Fitting a nanobody to 1,4-dihydroxy-6-naphthoate synthase

The surface this nanobody covers on 1,4-dihydroxy-6-naphthoate synthase from Limnoraphis robusta mixes oily, polar and charged chemistry. Strands present Gln10, Phe12, Arg49, Tyr72 and Asp76, helices add Phe66, Leu67, Tyr68 and Glu111, and loops supply Tyr8, Glu52, Asn64 and Tyr120.

The target sequence, which may be one domain of the enzyme: MNTCESLYCQIFLNTELNKSDIIKGLENLLNTKSTGNVIALESVEIELRDNESFEQKLCKEATNRFLYFPYYIEVDPFPEQTQENQIDLVSKILEYSWSSGFEVVASCDYEEQLPNSGGYKQKLT

The starting nanobody: EVQLVESGGGLVQAGGSLRLSCVASGIVKKNAWMAWYRQPPGNERDWVATIAVKHTDYADSVKGRFTVSRDNAKNTLYLQMNSLEPEDTATYYCWDNSAKIWGQGTLVTVSS

Folding the sequences together gives this model.
């Protein structure tokens, strides 16, 4: 595996669902419970957040539209988290989100090791 | 808690260059989504450039002239501004999307 500087990841999410529905989906995916939009796993904390930079026009029209999606998920590893487990977790969230019809893109140091390079293969047609 | 301090602004003639810095202190997440915005006198704050881990994005008006970068070891975000135009005159702010906080701004004045 390639060495990376940080395992921290932001997963940008474009969906019409509200936060409670999004977090419930993550609870089911990860077989765990949340506290206030936060899911604490053994080696990582996952938090669903509003994207303060969300703007409807840029979400549809900007070159890197994903930066302006209404939500993002922080996947914030504890020191004991490994790169392999972090990649597996982020990949699981991405694939679940795409299968659910969400537009999602991951931004992290290991994007090239994620499915669809974290989502950067999306083209407008 | 995060604090952001911009610096590097000043007076420059059209065609000149400046490099802005934004130093983050406090509890800082490496590789977080950060951006530069600017507020021209009497106008709203406009987006300028964004940096995520491996991705940058620029407003059309600055593409090819401005470059955003960062040094995670120094917790510093940079904006290299080349070929400056009078229309670039503004107070420039950095934004940390994870901390949800703005810096205090640094004034750039471009004279013709």
């Amino acid at each position: 595996m390639n060495t990376c500087e940080s395992l921290y990841c932001q997963i940008f999410l474009n969906t019409e669902l509200n936060k409670s529905d999004i977090i419930k989906g993550l609870e089911n995916l990860l077989n765990t419970k949340s506290t206030g939009n936060v899911i604490a796993l053994e080696s990582v904390e996952i938090e669903l957040r509003d994207n303060e930079s969300f703007e409807q026009k840029l979400c549809k029209e900007a070159t890197n539209r994903f930066l302006y999606f209404p939500y993002y998920i922080e996947v914030d590893p504890f020191p004991e988290q490994t790169q392999e487990n972090q990649i597996d977790l982020v990949s699981k969230i991405l694939e679940y989100s795409w299968s659910s019809g969400f537009e999602v893109v991951a931004s992290c140091d290991y994007e090239e090791q994620l499915p669809n390079s974290g989502g950067y293969k999306q083209k407008l047609t | 808690e995060v604090q952001l301090v911009e610096s590097g602004g000043g007076l420059v003639q059209a065609g000149g260059s400046l490099r802005l810095s934004c130093v983050a202190s406090g509890i800082v997440k490496k590789n977080a989504w950060m951006a530069w915005y600017r507020q021209p006198p009497g106008n709203e704050r406009d987006w300028v450039a964004t940096i995520a881990v491996k991705h940058t994005d620029y407003a059309d008006s600055v593409k090819g002239r401005f470059t955003v970068s960062r040094d995670n070891a120094k917790n510093t975000l940079y904006l290299q501004m080349n070929s400056l135009e009078p229309e670039d005159t503004a107070t420039y702010y950095c934004w940390d999307n994870s901390a949800k906080i703005w810096g205090q701004g640094t004034l750039v004045t471009v004279s013709s």

Residues are numbered sequentially along each chain, without an antibody numbering scheme. Every structure and every effect on binding here is computed rather than measured. Each round alters the working design, the best so far, and its substitutions carry forward only if they improve on it.

Q: Asn97 sits in CDR3 of the starting nanobody, which has no reliable placement from which to read contacts. Does N97L give better predicted affinity?

A: Yes, far better, and it enters the working design. Leu97 rests against the target's Tyr72 and makes a backbone hydrogen bond to it. An oily side chain probably suits that ring better than an amide does.

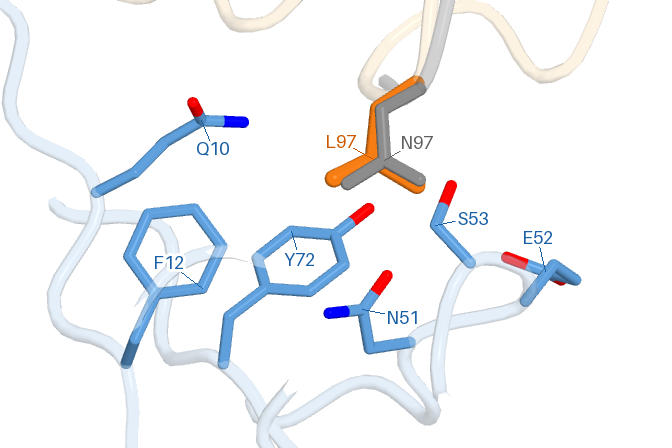
N97L, with the old side chain gray, the new one orange, and target residues including Phe12, Asn51 and Tyr72 blue. Each close-up shows one of several predicted models, with close polar atoms joined by dashes; a bond that most other predictions lack is treated as absent in the text.

Q: Asp57 in CDR2 touches the target's Thr63 and hydrogen bonds to its backbone. What does D57R do to affinity?

A: It sharply lowers predicted affinity, and the nanobody loses its defined position. A long, positive arginine is probably a poor stand-in for a short hydrogen bond acceptor.

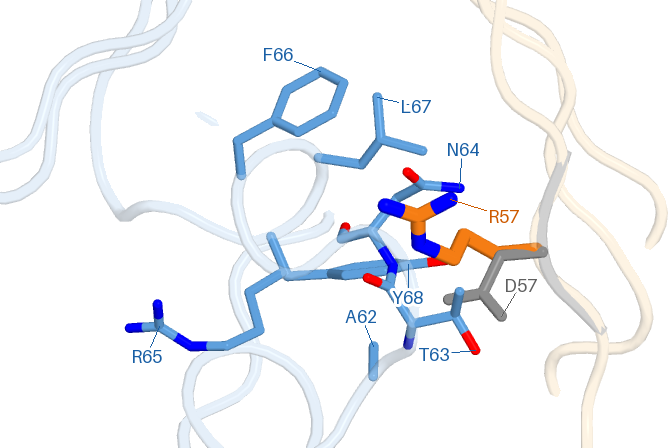
D57R laid onto the earlier design's pose, near target Thr63, Asn64 and Tyr68.

Q: His55 in CDR2 lies against the target's Phe66, Glu111 and Tyr120, hydrogen bonding to Glu111 and Tyr120. Is H55Y an improvement in binding?

A: Yes, a predicted improvement, and it is kept. Tyr55 retains those neighbours and the Glu111 bond, gives up the Tyr120 bond and reaches target Asn64. The binder's Asp57 also gains a hydrogen bond to Asn64, and its Ala52 meets target Leu67. The larger ring likely fills this partly aromatic site more fully.

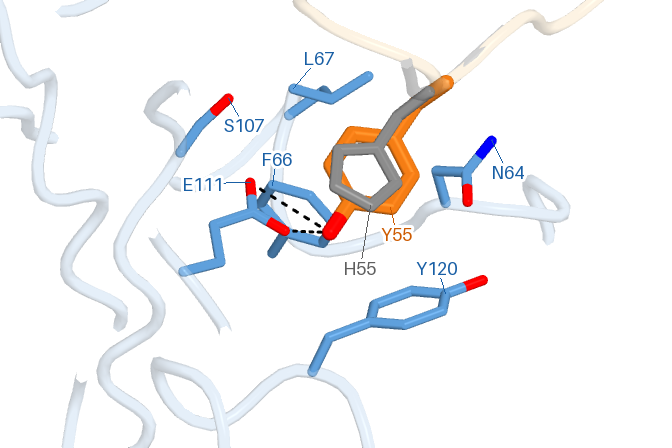
H55Y among target Asn64, Phe66, Glu111 and Tyr120.

Q: Lys30 in CDR1 grazes the target's Ser6 and Tyr8. Ser98 in CDR3 hydrogen bonds to target Tyr8 and Glu74, with a backbone bond to Arg49. Do K30Q and S98N give better affinity than the working design has?

A: No, predicted affinity is much poorer. Gln30 settles against target Ser6, Asn98 keeps serine's bonds, and Leu97 gains contact with target Asn51. These contacts do not explain the drop.

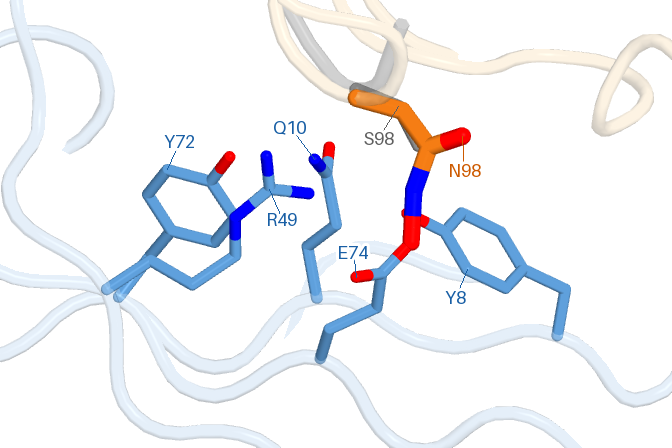
S98N beside target Tyr8, Arg49 and Glu74.

Q: Trp33 in CDR1 contacts the target's Phe12, Ser53, Leu67 and Tyr68 and hydrogen bonds to the Leu67 backbone. Thr56 in CDR2 makes a backbone bond to target Asn64. What do W33L and T56I do to affinity?

A: They raise predicted affinity, and both join the working design. Leu33 still touches Phe12, Ser53 and Leu67 and adds a backbone bond to target Gln10, while Ile56 keeps the Asn64 bond. In CDR3, Trp95 now meets target Glu52, and Leu97 meets target Phe12 and Asn51. The binder's Ala52 eases off Leu67, and its Lys100 loses a hydrogen bond to target Tyr72. A smaller residue at 33 may let CDR3 sit closer, though neither substitution can be credited alone.

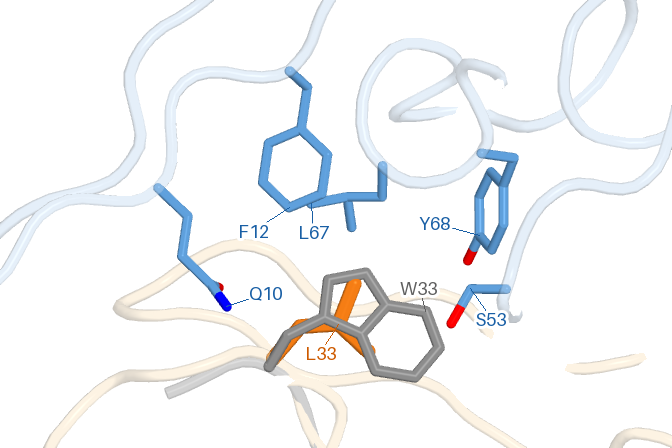
W33L facing target Gln10, Phe12, Ser53, Leu67 and Tyr68.

Q: In CDR2, Ala52 just brushes the target's Leu67 and Ser107, while Tyr55 sits among target Asn64, Phe66, Glu111 and Tyr120. Does A52F with Y55N improve binding?

A: No, it is a large predicted regression. Phe52 reaches target Gln10, Phe12, Phe66, Leu67 and Ser107, and Asn55 bonds to Tyr120 but loses Glu111. The binder's Thr50 stops packing against target Tyr68, and its Asp57 and Lys100 lose bonds to the target backbone. The added bulk may disturb the fit, or the tyrosine may be missed.

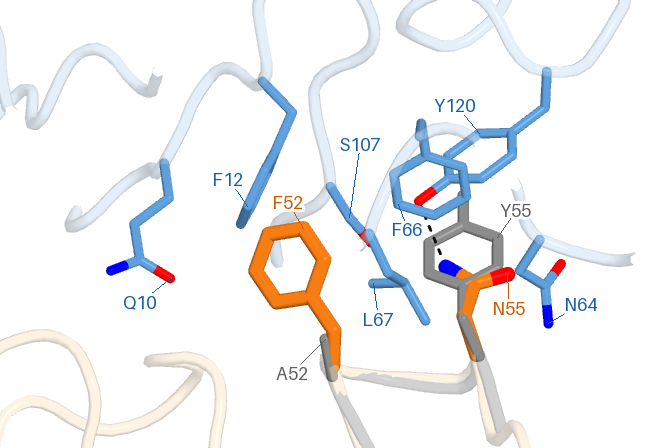
Y55N and A52F near target Phe12, Phe66, Leu67 and Tyr120.

Q: Trp95 in CDR3 leans on the target's Glu52. Does W95H give better affinity?

A: No, computed affinity is far poorer, with no dependable bound arrangement. Histidine may be too small to replace tryptophan's broad face.

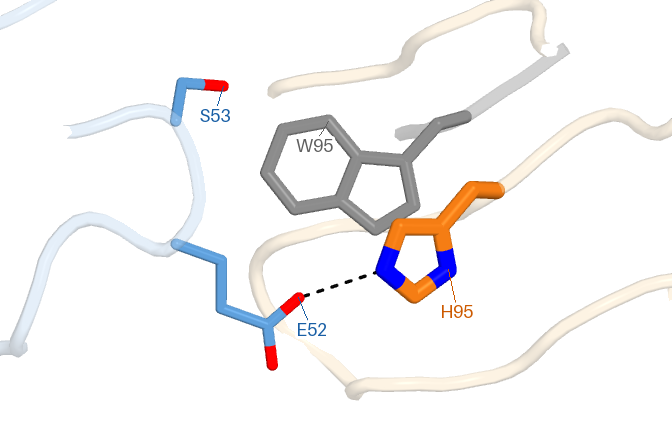
W95H beside target Glu52 and Ser53.

Q: Asn31 in CDR1 hydrogen bonds to the target's Asp109, and Leu97 in CDR3 nestles against target Phe12, Asn51 and Tyr72. What do N31P and L97F do to affinity?

A: They greatly lower predicted affinity and leave the placement uncertain. Proline cannot donate asparagine's hydrogen bond, and phenylalanine may crowd leucine's site. Either could be responsible.

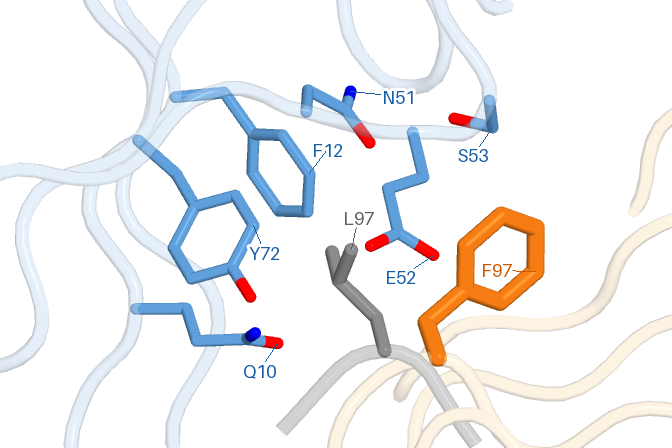
L97F near target Phe12, Asn51 and Tyr72.

Q: Leu33 in CDR1 covers the target's Phe12, Ser53 and Leu67. Is L33D an improvement in binding?

A: No, it is a severe predicted regression, and no convincing complex emerges. Burying a charge against this largely oily patch is probably costly.

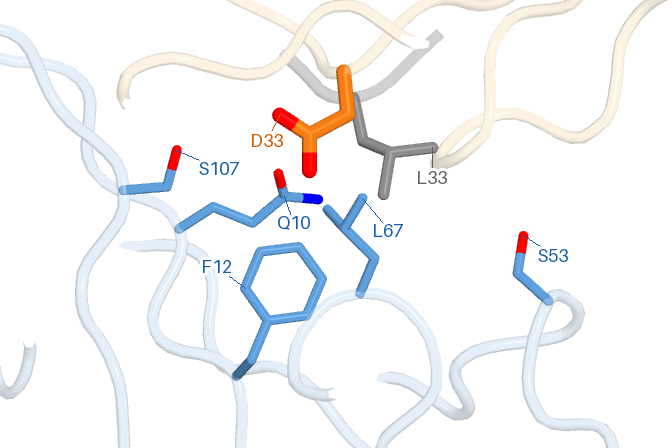
L33D facing target Phe12, Ser53 and Leu67.

Q: The binder's Leu33 sits on that same patch, and its Ser98 hydrogen bonds to target Tyr8 and Arg49. Do L33I and S98D give better affinity?

A: No, modelled affinity is much poorer, and the new contacts cannot be read reliably. Isoleucine branches nearer the backbone and may fit badly, or aspartate may be repelled by the target's nearby Glu74.

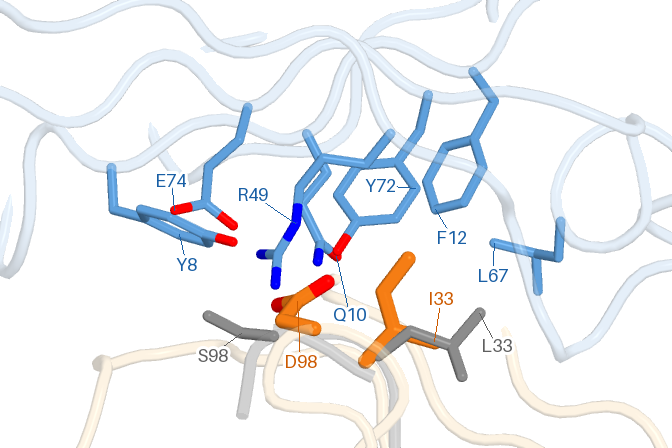
S98D and L33I laid onto the earlier design's pose, near target Tyr8, Phe12, Leu67 and Glu74.

Q: Val53 in CDR2 touches the target's Ser107 and Cys108. What does V53S do to affinity?

A: It leaves predicted affinity about unchanged, so valine stays. Ser53 hydrogen bonds to target Glu111, and the binder's Ala52 closes on target Leu67. These gains seem to offset valine's lost packing.

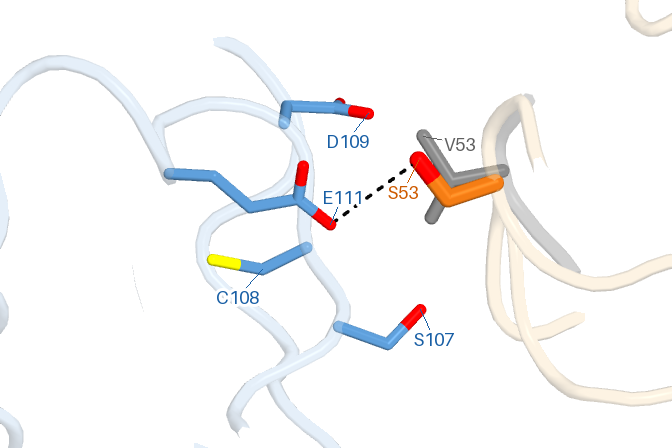
V53S beside target Ser107, Cys108 and Glu111.

Q: Ala32 in CDR1 rests on the target's Tyr8. Does A32P improve binding?

A: No, predicted binding is far worse. Pro32 makes no lasting contact, and the nanobody shifts. Its Lys29 leaves target Tyr8 and Asp76 for a salt bridge with Glu74, close to the positive Arg49. Its Asn31 trades the bond to target Asp109 for contact with Tyr8. Proline's rigid backbone likely reshapes the loop.

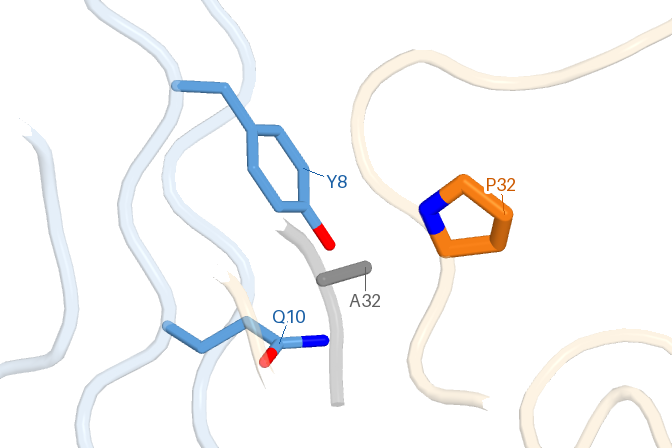
A32P beside target Tyr8 and Gln10.

Q: Asn31 in CDR1 bonds to the target's Asp109. Lys100 in CDR3 forms a salt bridge with target Glu52 and bonds to the Asp50 backbone, but lies against the like-charged Arg49. Do N31F and K100Y give better affinity?

A: No, expected affinity is far poorer, with no settled position on the target. Losing the polar links may outweigh any relief from repulsion, though the two effects cannot be separated.

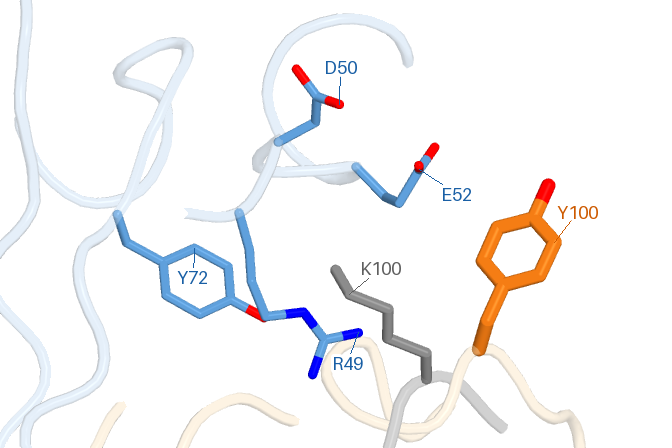
K100Y near target Arg49, Asp50 and Glu52.

Q: The binder's Trp95 lies against target Glu52. What does W95T do to affinity?

A: It lowers predicted affinity steeply, leaving no trustworthy placement. Small threonine probably leaves a gap where the ring supports the interface or CDR3 itself.

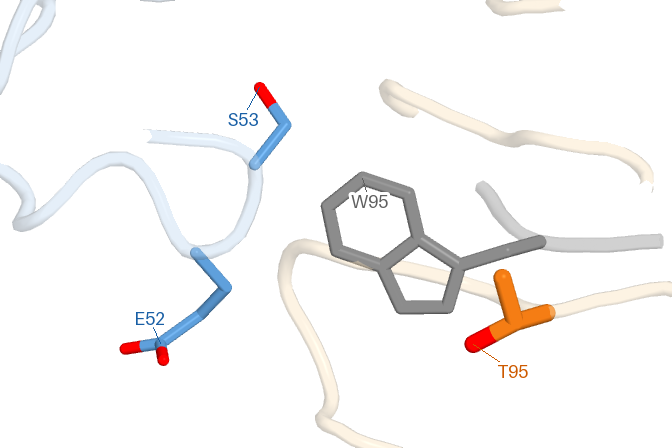
W95T beside target Glu52 and Ser53.

Q: Ile56 in CDR2 makes a backbone bond to the target's Asn64, and Trp95 in CDR3 contacts target Glu52. Is I56L with W95F an improvement?

A: No, it is a large predicted regression, without a well-defined complex. Leucine could in principle keep a backbone bond, so the earlier rounds at 95 cast suspicion on losing tryptophan, but this pair does not isolate it.

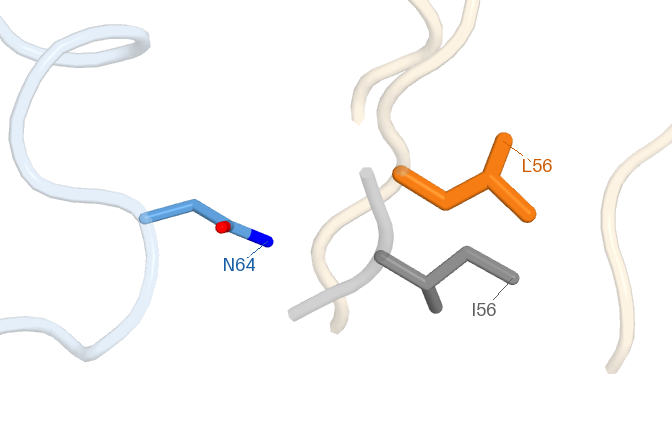
I56L next to target Asn64.

Q: The binder's Asp57 now touches and hydrogen bonds to target Asn64 and Tyr68, while its Trp95 meets target Glu52. Do D57W and W95L give better affinity?

A: No, predicted affinity is much poorer, and the binding arrangement is unclear. Tryptophan at 57 probably disrupts a compact polar network, while leucine at 95 offers less surface.

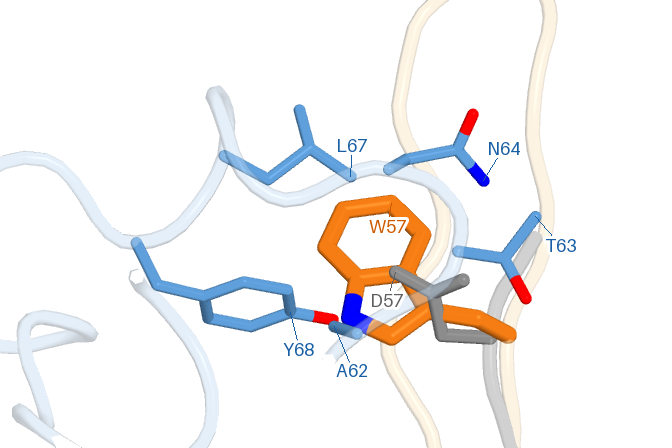
D57W laid onto the earlier design's pose, near target Thr63, Asn64 and Tyr68.

Q: Lys29 in CDR1 lies along the target's Tyr8 and forms a salt bridge with its Asp76. What does K29R do to affinity?

A: It lowers predicted affinity greatly, and the nanobody cannot be placed with confidence. The charge is preserved, so arginine's broader tip may be the problem, though no contacts confirm this.

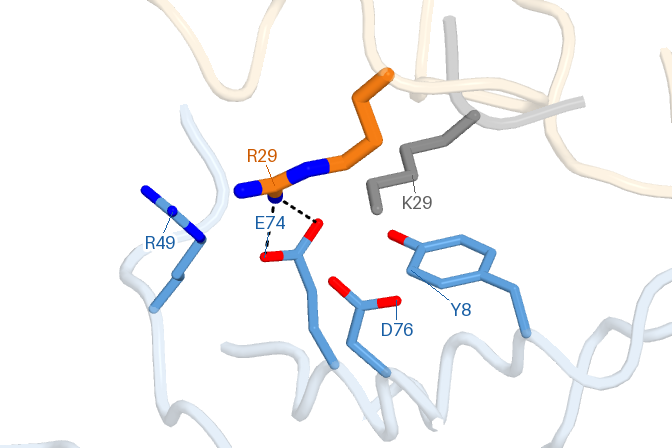
K29R among target Tyr8, Arg49, Glu74 and Asp76.

Q: The binder's Lys29 offers a hydrocarbon stem as well as a charge where it meets target Tyr8 and Asp76. Does K29L improve binding?

A: No, it is a major predicted regression, again with no reliable placement. Leucine cannot form the salt bridge. Together with the arginine result, this suggests that both charge and shape matter here.

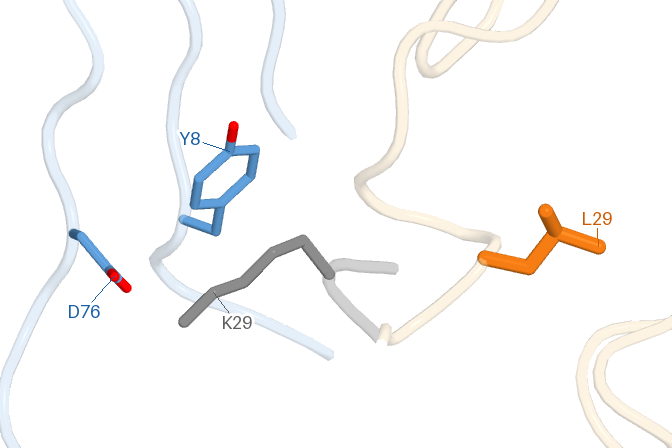
K29L laid onto the earlier design's pose, beside target Tyr8 and Asp76.

The best design overall comes from round five and carries W33L, H55Y, T56I and N97L. Its predicted binding is far better than the starting nanobody's, and its interface is modelled with confidence.

The final sequence: EVQLVESGGGLVQAGGSLRLSCVASGIVKKNALMAWYRQPPGNERDWVATIAVKYIDYADSVKGRFTVSRDNAKNTLYLQMNSLEPEDTATYYCWDLSAKIWGQGTLVTVSS

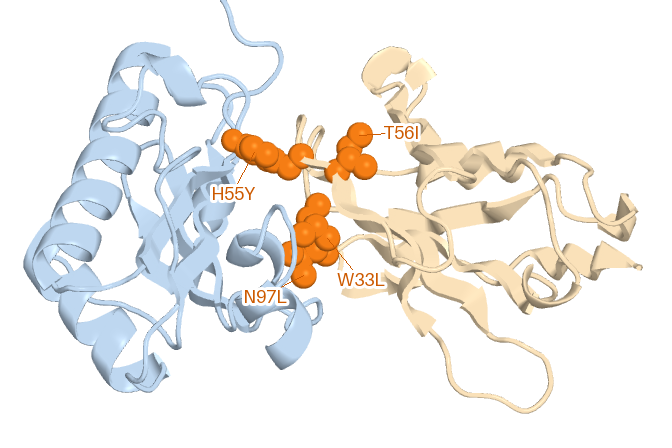
The whole final complex, with the target pale blue, the binder pale orange and side chains that differ from the start as orange spheres.

The predictions favor medium-sized oily side chains around the target's Phe12, Leu67 and Tyr72: leucine at binder position 97, and leucine at 33 in company with isoleucine at 56. They also favor tyrosine at binder position 55, where it can meet target Phe66 and Tyr120 while bonding to Glu111, and tryptophan at 95 against target Glu52.

Around these, they favor keeping the binder's Lys29 paired with target Asp76 and its Asp57 bonded to target Asn64 and Tyr68. The binder's Asn31, Ser98 and Lys100 also look worth keeping, although they are only changed in pairs, and position 53 accepts valine or serine. What they discourage in the binder is a negative charge at 33, proline at 32, a bulky residue at 57, a smaller one at 95, and the assumption that arginine can stand in for lysine at 29.